Target, a response regulator receiver domain-containing protein from Chitinophagaceae: MPLPQPTKILYVDDDMDDRYFMSLSITETGTNADLVCASNGADAIEYLNSINTSDLPALIILDLNMPKWDGTETLHYLKKQPHLADIPVVILTTSNSNADREKCALLGASSYYTKPYRFDEYKQIINSFGSILAHS

Starting binder, a 120-residue nanobody (VHH): QVQLVESGGGLVQAGGSLRLSCAASGFSVSDVLMGWYRQAPGKQRELVAAITPHGRTLYADFVEGRFTISRGNAKNTVYLQMNSLSVEDTAVYYCATFILLPGGINVQYWGQGTQVTVSS

Modelled complex:
């Protein structure tokens, strides 16, 4: 029986601290995932277009506030590309505005989370990814 | 050479306070993710607090606002201020550094630990 392969997750966030926190949270929850980071939407899209369909991530976690391509522009692009549109996109961002939540839902985001300060809240968010990944 | 030296542990009464220090050499504490872990007898090592290069902090749920991680860049030292201590906080406390690799984050180096014992 083959060993389970780690789930590939793409995390798009220009903030090095947030990339550290996400990586630490995945490690500390024992989640069987390989995290790939991109610092902006343009780099994320370039990465996704450079890999084979079999190597696409099972989940994209996306910050809204980024230079160059902001998160809503990135989300819009991903959902318009037939080969990428089925990848679940979870928003993880500092904004808690209803306008941002509604816009992301209309653009096809699977879930929307405000960045937490507490580690147990990170664990809850990461554990919720299991439900999202089960729909693929 | 990379070295992490913890100090400030000891015996304290429940409700009391301690300040742990982690003096680092061989690198700058402001360049990496620094953290405090603890391990009680018979339990797995668990994260207590972390501080990022830009000074942002993360705390485990059990901290409940009682502990504060900080750093003194001039002294190249990371601190853990521990208030309102209880018996459940009894453990060896370890300072750690992290490295972020493409496959995830790993602890790059551990200190030797300092014992904190909280008496009821």
């Amino acid at each position: 029986m083959p060993l389970p392969q780690p789930t590939k997750i793409l995390y798009v966030d220009d903030d090095m601290d947030d990339r550290y926190f996400m990586s630490l949270s995945i490690t500390e929850t024992g989640t069987n995932a390989d995290l790939v980071c991109a610092s902006n939407g343009a780099d994320a899209i370039e990465y996704l277009n450079s890999i084979n369909t079999s190597d696409l991530p099972a989940l994209i976690i996306l910050d809204l506030n980024m230079p160059k391509w902001d998160g809503t522009e990135t989300l819009h692009y991903l959902k318009k590309q037939p080969h990428l549109a089925d990848i679940p996109v979870v928003i993880l961002t500092t904004s808690n505005s209803n306008a941002d939540r509604e816009k992301c839902a209309l653009l096809g985001a699977s879930s929307y989370y405000t960045k937490p300060y507490r580690f147990d809240e990170y664990k809850q968010i990461i554990n919720s990814f299991g439900s999202i990944l089960a729909h693929s | 050479q990379v070295q992490l030296v913890e100090s400030g542990g000891g015996l304290v009464q429940a409700g009391g306070s301690l300040r742990l220090s982690c003096a680092a050499s061989g690198f700058s504490v402001s360049d990496v993710l620094m953290g405090w872990y603890r391990q009680a007898p018979g339990k797995q090592r668990e994260l207590v607090a972390a501080i990022t290069p830009h000074g942002r902090t993360l705390y485990a749920d059990f901290v409940e606002g009682r502990f504060t991680i900080s750093r003194g860049n001039a002294k190249n030292t990371v601190y853990l201020q521990m208030n309102s201590l209880s018996v459940e906080d009894t453990a060896v406390y370890y300072c750690a550094t992290f490295i972020l690799l493409p496959g995830g984050i790993n602890v790059q180096y551990w200190g030797q630990g300092t014992q904190v014992t909280v008496s009821s």

The site centres on a target helix that exposes the hydrophobic residues M16, Y20, F21 and L24, with acidic D15, D17 and D18 at one end and E28 at the other. Target R118, F119, D120 and Y122 form an adjoining patch. The nanobody's CDR2 covers the aspartates and reaches into that patch, CDR1 and CDR3 lie against target Y20 and L24, and framework residues Y37, L47 and D61 extend the interface. Numbering is sequential along each chain and follows no antibody scheme.

All structures and outcomes here are computed, and none is confirmed by experiment. Each variant is built on the best design so far, the parent, and compared with it.

The first variant is P53->F in CDR2, where the proline rests against target M16 and Y20. The replacement lowers predicted affinity. Phenylalanine reaches the same residues, so the contacts alone do not explain the loss. The compact proline may fit better, or may hold the loop in a useful shape.

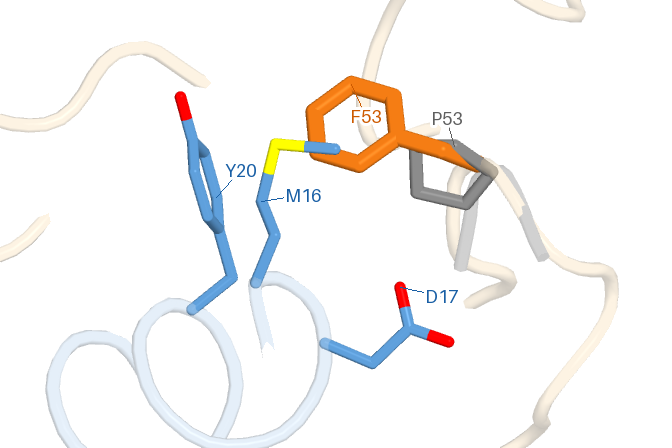
P53->F beside target M16, D17 and Y20, with the old side chain gray, the new one orange and target residues blue. Each close-up shows one of several predicted models, with close polar atoms joined by dashes; the text counts only contacts that most of the models share.

In R56->F + P102->I, the CDR2 arginine starts out forming salt bridges with target D15 and D18 and lying against D17 and F21, while the CDR3 proline has no steady partner. This variant is predicted to engage the target less tightly than the parent. The pose shifts: I102 meets target R19, C37 and A38, binder L100 reaches target S23, and binder G103 pairs with the backbone of target C37. F56 keeps only D17. The lost salt bridges plausibly outweigh the new contacts, though the replacements are not tested separately.

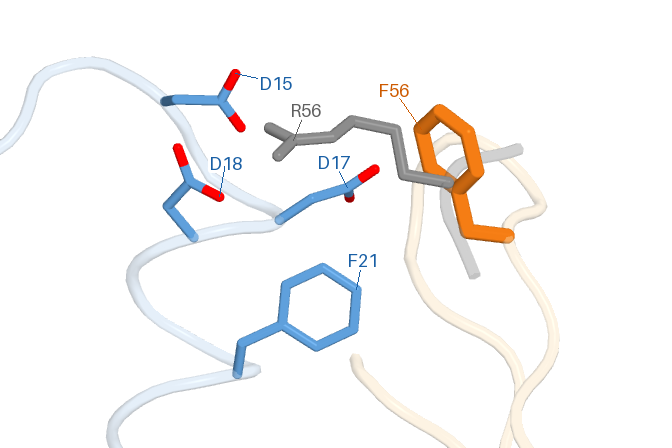
R56->F with target D15, D17, D18 and F21.

T52->G removes a CDR2 side chain that hydrogen-bonds to target D17 and packs against D17 and F21. In the model this makes for a better binder, and it becomes the parent. Glycine itself hardly reaches the target, and binder H54 loses a hydrogen bond to D17. However, binder G55 and R56 gain backbone hydrogen bonds to that aspartate, and L58 picks up target Y117. The smaller, more flexible residue probably lets the loop settle around D17.

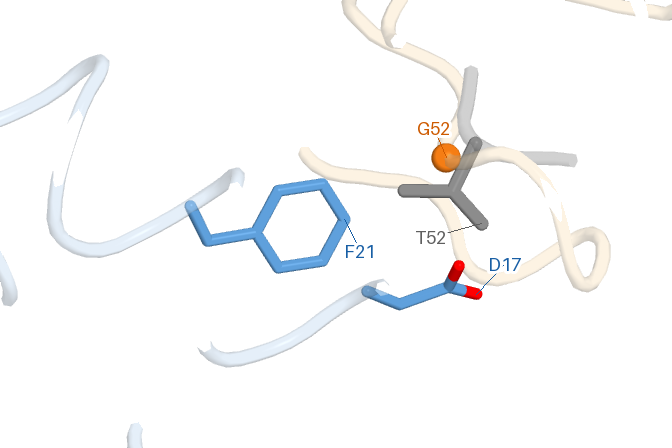
T52->G with target D17 and F21.

L33->F + R56->Y replaces the CDR1 leucine that sits on target Y20, F21 and L24, along with the arginine that contacts D17 and F21 and pairs with D18. With these replacements, the binder is expected to grip far worse. The prediction settles on no reliable pose, so there are no new contacts to read. Crowding at position 33 and loss of charge at 56 are both possible causes.

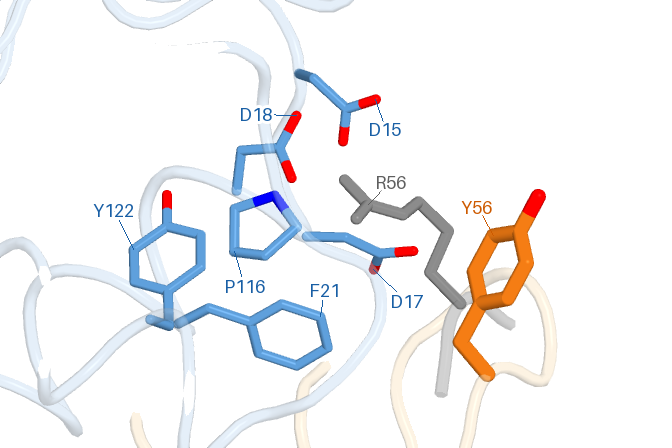
R56->Y among target D15, D17, D18, F21, P116 and Y122.

I99->F changes a CDR3 residue that only grazes target Y20. The computed verdict is essentially unchanged binding, and the parent stays. The ring makes no more of Y20 than isoleucine does, suggesting that extra hydrophobic surface has little to bury against here.

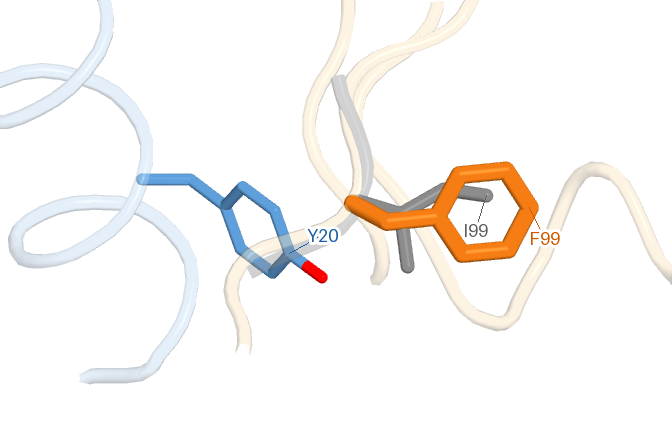
I99->F near target Y20.

G52->T + L58->Y restores threonine where glycine skims target D17 and F21, and replaces a CDR2 leucine nestled among target F21, Y117, R118, F119 and Y122. The pair leaves predicted affinity about the same and is not kept. Binder T52 and H54 regain their hydrogen bonds to target D17, G55 loses its own, and Y58 packs only against target F119. Since threonine alone is less favorable than glycine, tyrosine may be compensating, although its narrower contacts do not show how.

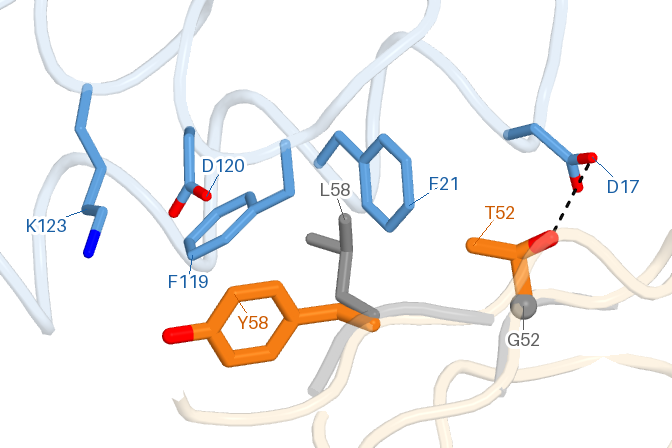
G52->T + L58->Y, with the old binder laid onto the new pose, near target D17, F21, F119, D120 and K123.

F98->L shrinks a CDR3 side chain that leans on target L24. The resulting binder is modelled as engaging less tightly than the parent. L98 finds no steady partner, binder L33 loses target L24, and binder Y37 no longer packs against target E28. New contacts from binder L47 and I105 apparently do not make up for this. In this parent, leucine seems too short to fill the ring's place.

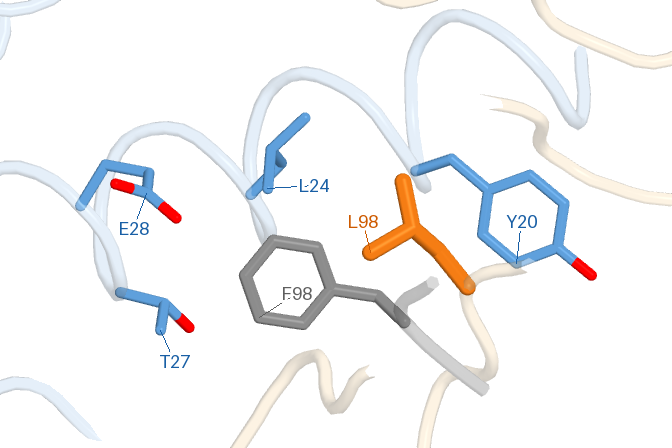
F98->L with target Y20, L24, T27 and E28.

G103->Y puts a large ring on a CDR3 position that just brushes target L35. The prediction is for a binder about as good as the parent, so glycine stays. Tyrosine makes no lasting contact and probably points into solvent.

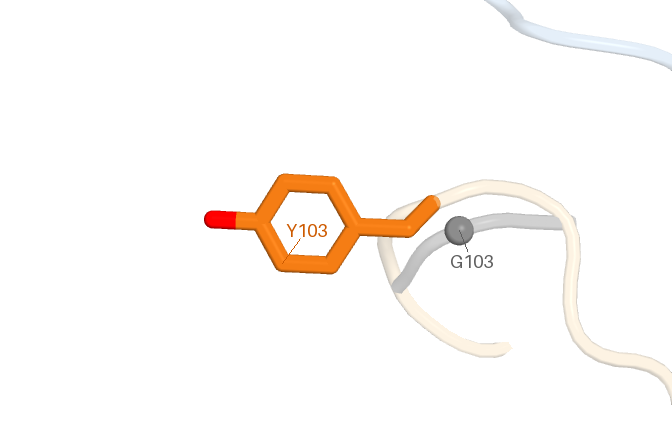
G103->Y, with no target residue close enough to be drawn.

P53->E places a negative charge where proline lies on target M16 and Y20. With it, the modelled grip is far worse. E53 makes a backbone hydrogen bond to target D17 but gives up the proline's packing. Binder R56 and Y59 gain hydrogen bonds in the adjoining patch, while D61 and L100 lose theirs to target D120 and Y20. Repulsion from the target's aspartates likely adds to the cost of the lost packing.

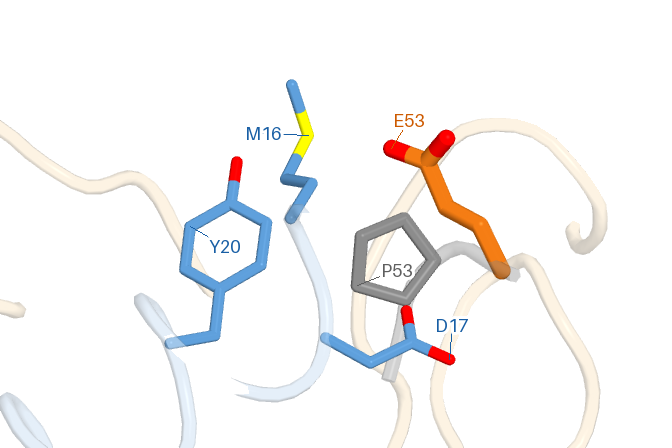
P53->E with target M16, D17 and Y20.

F98->Y adds a hydroxyl to the ring that contacts target L24. The predicted verdict is binding much like the parent's, and the variant is set aside. Y98 still rests on L24, consistent with the ring doing the work and the hydroxyl being merely tolerated.

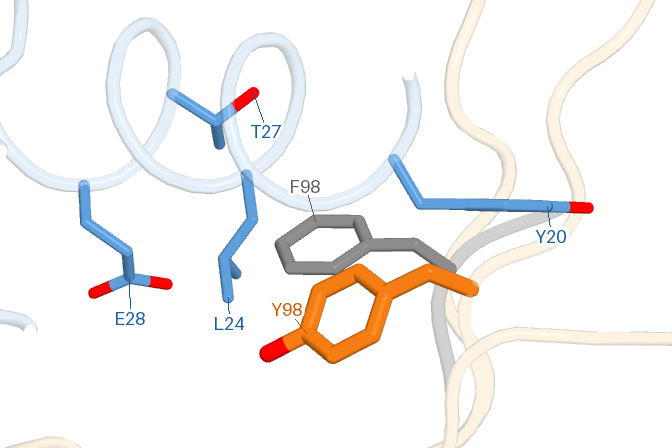
F98->Y with target Y20, L24, T27 and E28.

G55->Y + F98->L alters the CDR2 glycine whose backbone bonds to target D17, together with the phenylalanine on target L24. This makes for a far worse binder in the prediction. Y55 keeps the backbone bond, L98 scarcely reaches L24, and binder D61 and L100 lose backbone hydrogen bonds to target D120 and Y20. The drop exceeds that of F98->L alone, so tyrosine probably adds a penalty, perhaps by straining a turn suited to glycine.

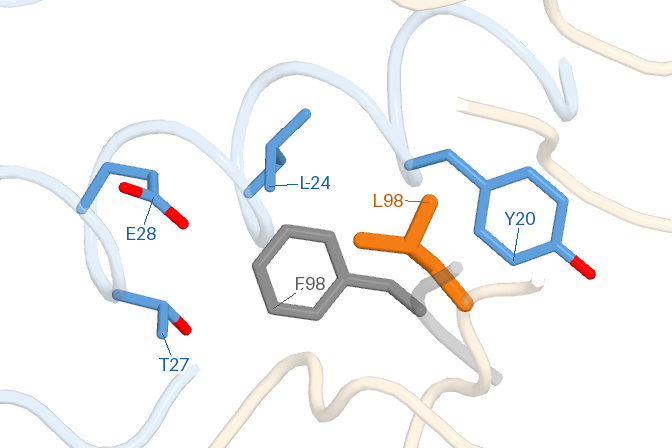
The F98->L replacement of this pair, with target Y20, L24, T27 and E28.

D31->S removes a charge from a CDR1 position in only glancing contact with target Y20. Computed affinity stays about level, and aspartate is retained. Serine is just as peripheral, which likely explains the indifference. Binder D61 stops packing against target R118 at no evident cost.

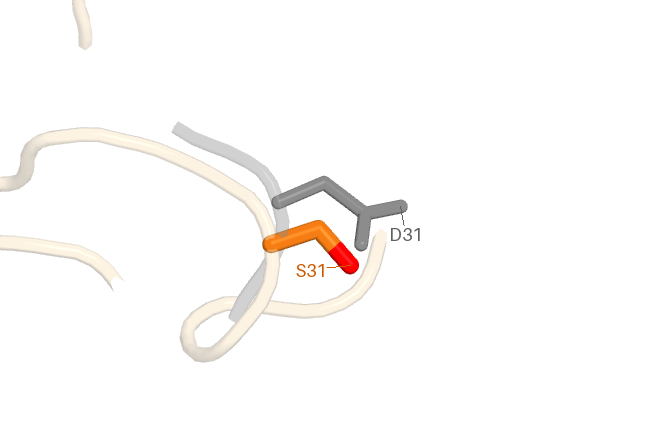
D31->S, with no target residue near enough to appear.

R56->K exchanges one positive side chain for another, where arginine pairs with target D18, lies against D17 and F21, and bonds to D17 through its backbone. The binder bearing lysine is predicted to engage more tightly and becomes the parent. K56 keeps those interactions and adds a salt bridge to target D15, despite approaching the like charge of target K115. Its compact charged tip may fit between the aspartates better than arginine's broad one.

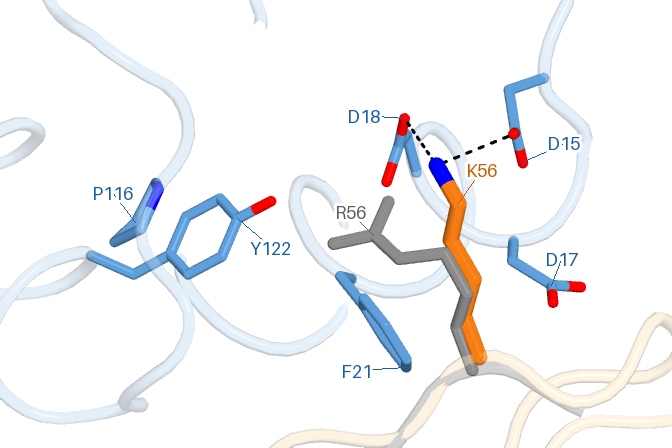
R56->K among target D15, D17, D18, F21, P116 and Y122.

I99->E introduces an acid where isoleucine lightly touches target Y20. The expected grip is about the same, and the parent stands. Glutamate has no steady contact. With both an aromatic and a charged residue tolerated, position 99 appears to lie outside the working interface.

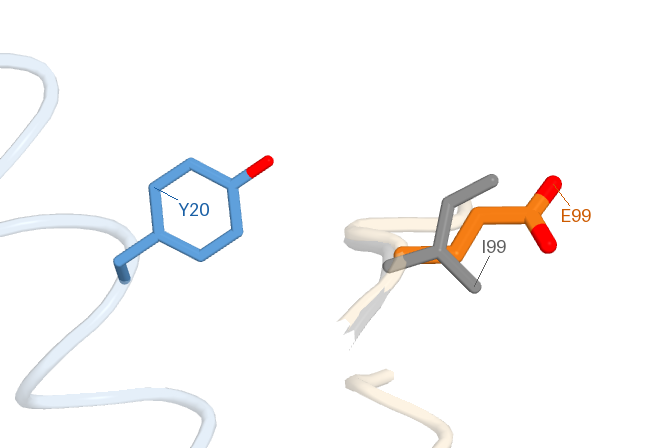
I99->E near target Y20.

P53->N puts a small, neutral polar residue in place of the proline on target M16 and Y20. The verdict is reduced predicted binding. N53 forms a backbone hydrogen bond to target D17 but packs against neither M16 nor Y20. Even without an added charge, that bond seems a poor trade for the proline's fit.

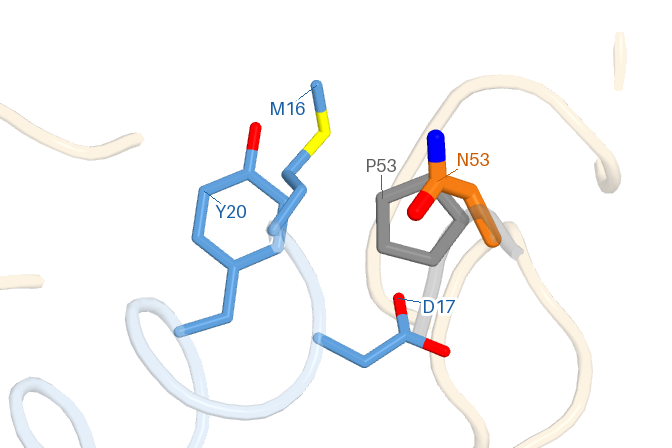
P53->N with target M16, D17 and Y20.

K56->Y replaces the lysine that bridges target D15 and D18 and also contacts D17 and F21. Predicted affinity falls sharply. Tyrosine still packs against D15, D17 and F21 and keeps the backbone bond to D17, but the salt bridges are gone. With so much else preserved, the positive charge is very likely what this position needs.

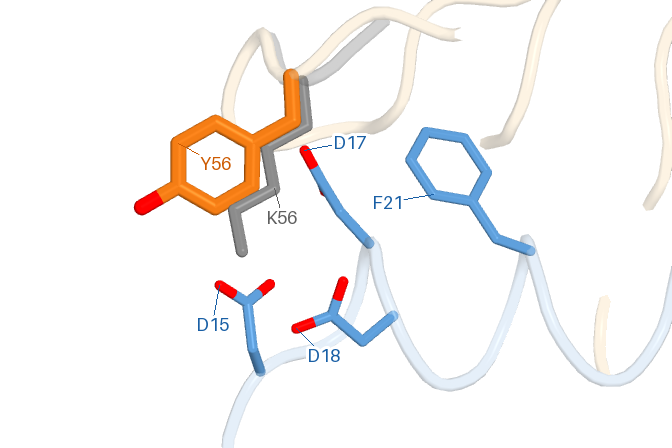
K56->Y with target D15, D17, D18 and F21.

P53->Y + I99->F sets aromatic rings in place of the proline on target M16 and Y20 and the isoleucine at the edge of Y20. This binder is computed to engage less tightly than the parent. Y53 keeps M16 and gains a backbone bond to target D17 but loses Y20, while F99 remains marginal. Since I99->F alone is neutral in an earlier parent, position 53 is the likelier cause.

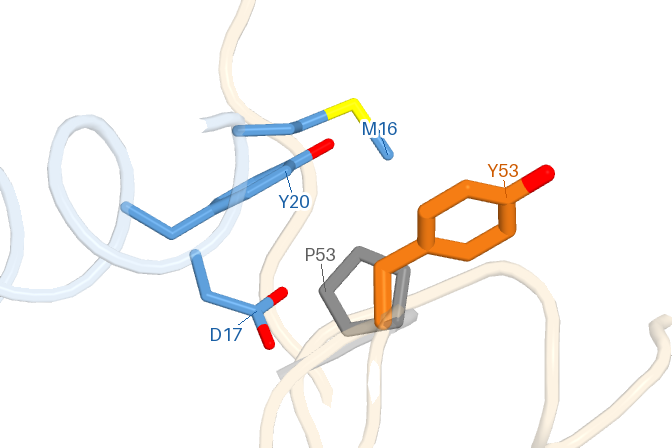
P53->Y with target M16, D17 and Y20.

F98->L + I105->G trims two CDR3 side chains, the phenylalanine on target L24 and the isoleucine on S23 and L24. Together they make for a better predicted binder, and both are kept. L98 now packs against target Y20, S23 and L24, and the G105 backbone hydrogen-bonds to target D34 and to the backbone of L35. Binder N106 gains a hydrogen bond to target T27, while Y37 loses its bond to target E28. F98->L alone is unfavorable in an earlier parent, so removing the isoleucine may let CDR3 move in and bring leucine within reach. I105->G is not tested alone, so the credit belongs to the pair.

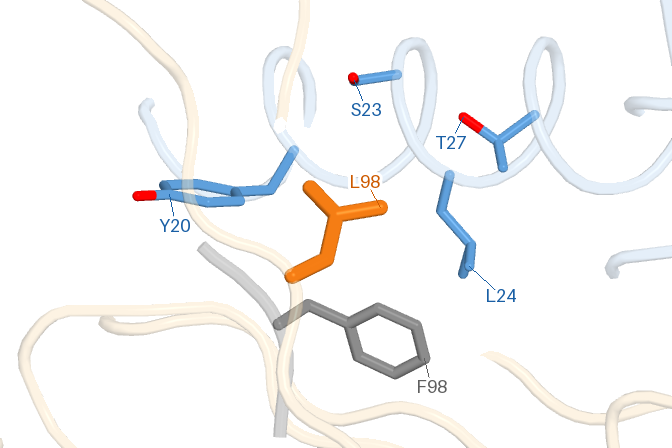
F98->L with target Y20, S23, L24 and T27.

The best design carries T52->G + R56->K + F98->L + I105->G. It is predicted to bind far better than the start, with a confidently modelled interface.

Final sequence: QVQLVESGGGLVQAGGSLRLSCAASGFSVSDVLMGWYRQAPGKQRELVAAIGPHGKTLYADFVEGRFTISRGNAKNTVYLQMNSLSVEDTAVYYCATLILLPGGGNVQYWGQGTQVTVSS

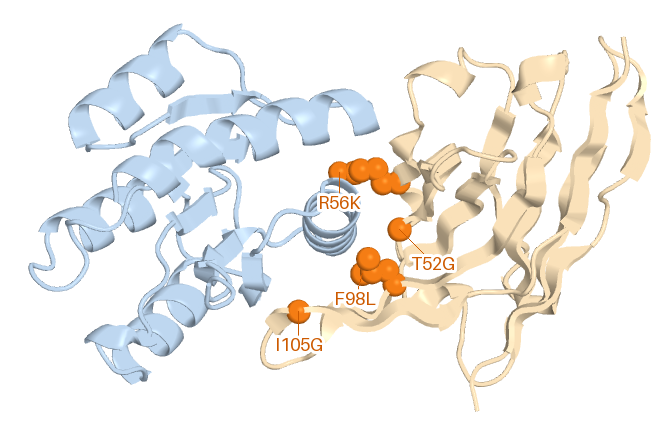
The whole final complex, with the target pale blue, the binder pale orange and the side chains that differ from the start as orange spheres.

Against this target, the predictions favor a binder that meets the acidic end of the helix with positive charge and backbone hydrogen bonds. Lysine at binder position 56 does best against target D15 and D18, with arginine next. Glycines at 52 and 55 suit a CDR2 loop whose backbone holds target D17, and proline at 53 covers target M16 and Y20 more favorably than any alternative tried.

Along the rest of the helix, they favor moderately sized hydrophobic side chains, with binder L33, L47, L58, L98 and L100 spread over target Y20, F21, L24 and neighbouring F119. Position 98 prefers an aromatic ring while I105 is present, but leucine works together with G105, whose backbone pairs with the target's strand at L35. Binder Y59 and D61 hold the adjoining patch through a backbone bond to target F119 and a salt bridge to R118, though neither is varied.

The predictions argue against aromatic residues at binder position 56, against aromatic, polar and especially acidic residues at 53, and, less certainly, against added bulk at 33 or 55. The replacements tried at 31, 99 and 103, on the fringe of the interface, make little difference to predicted binding.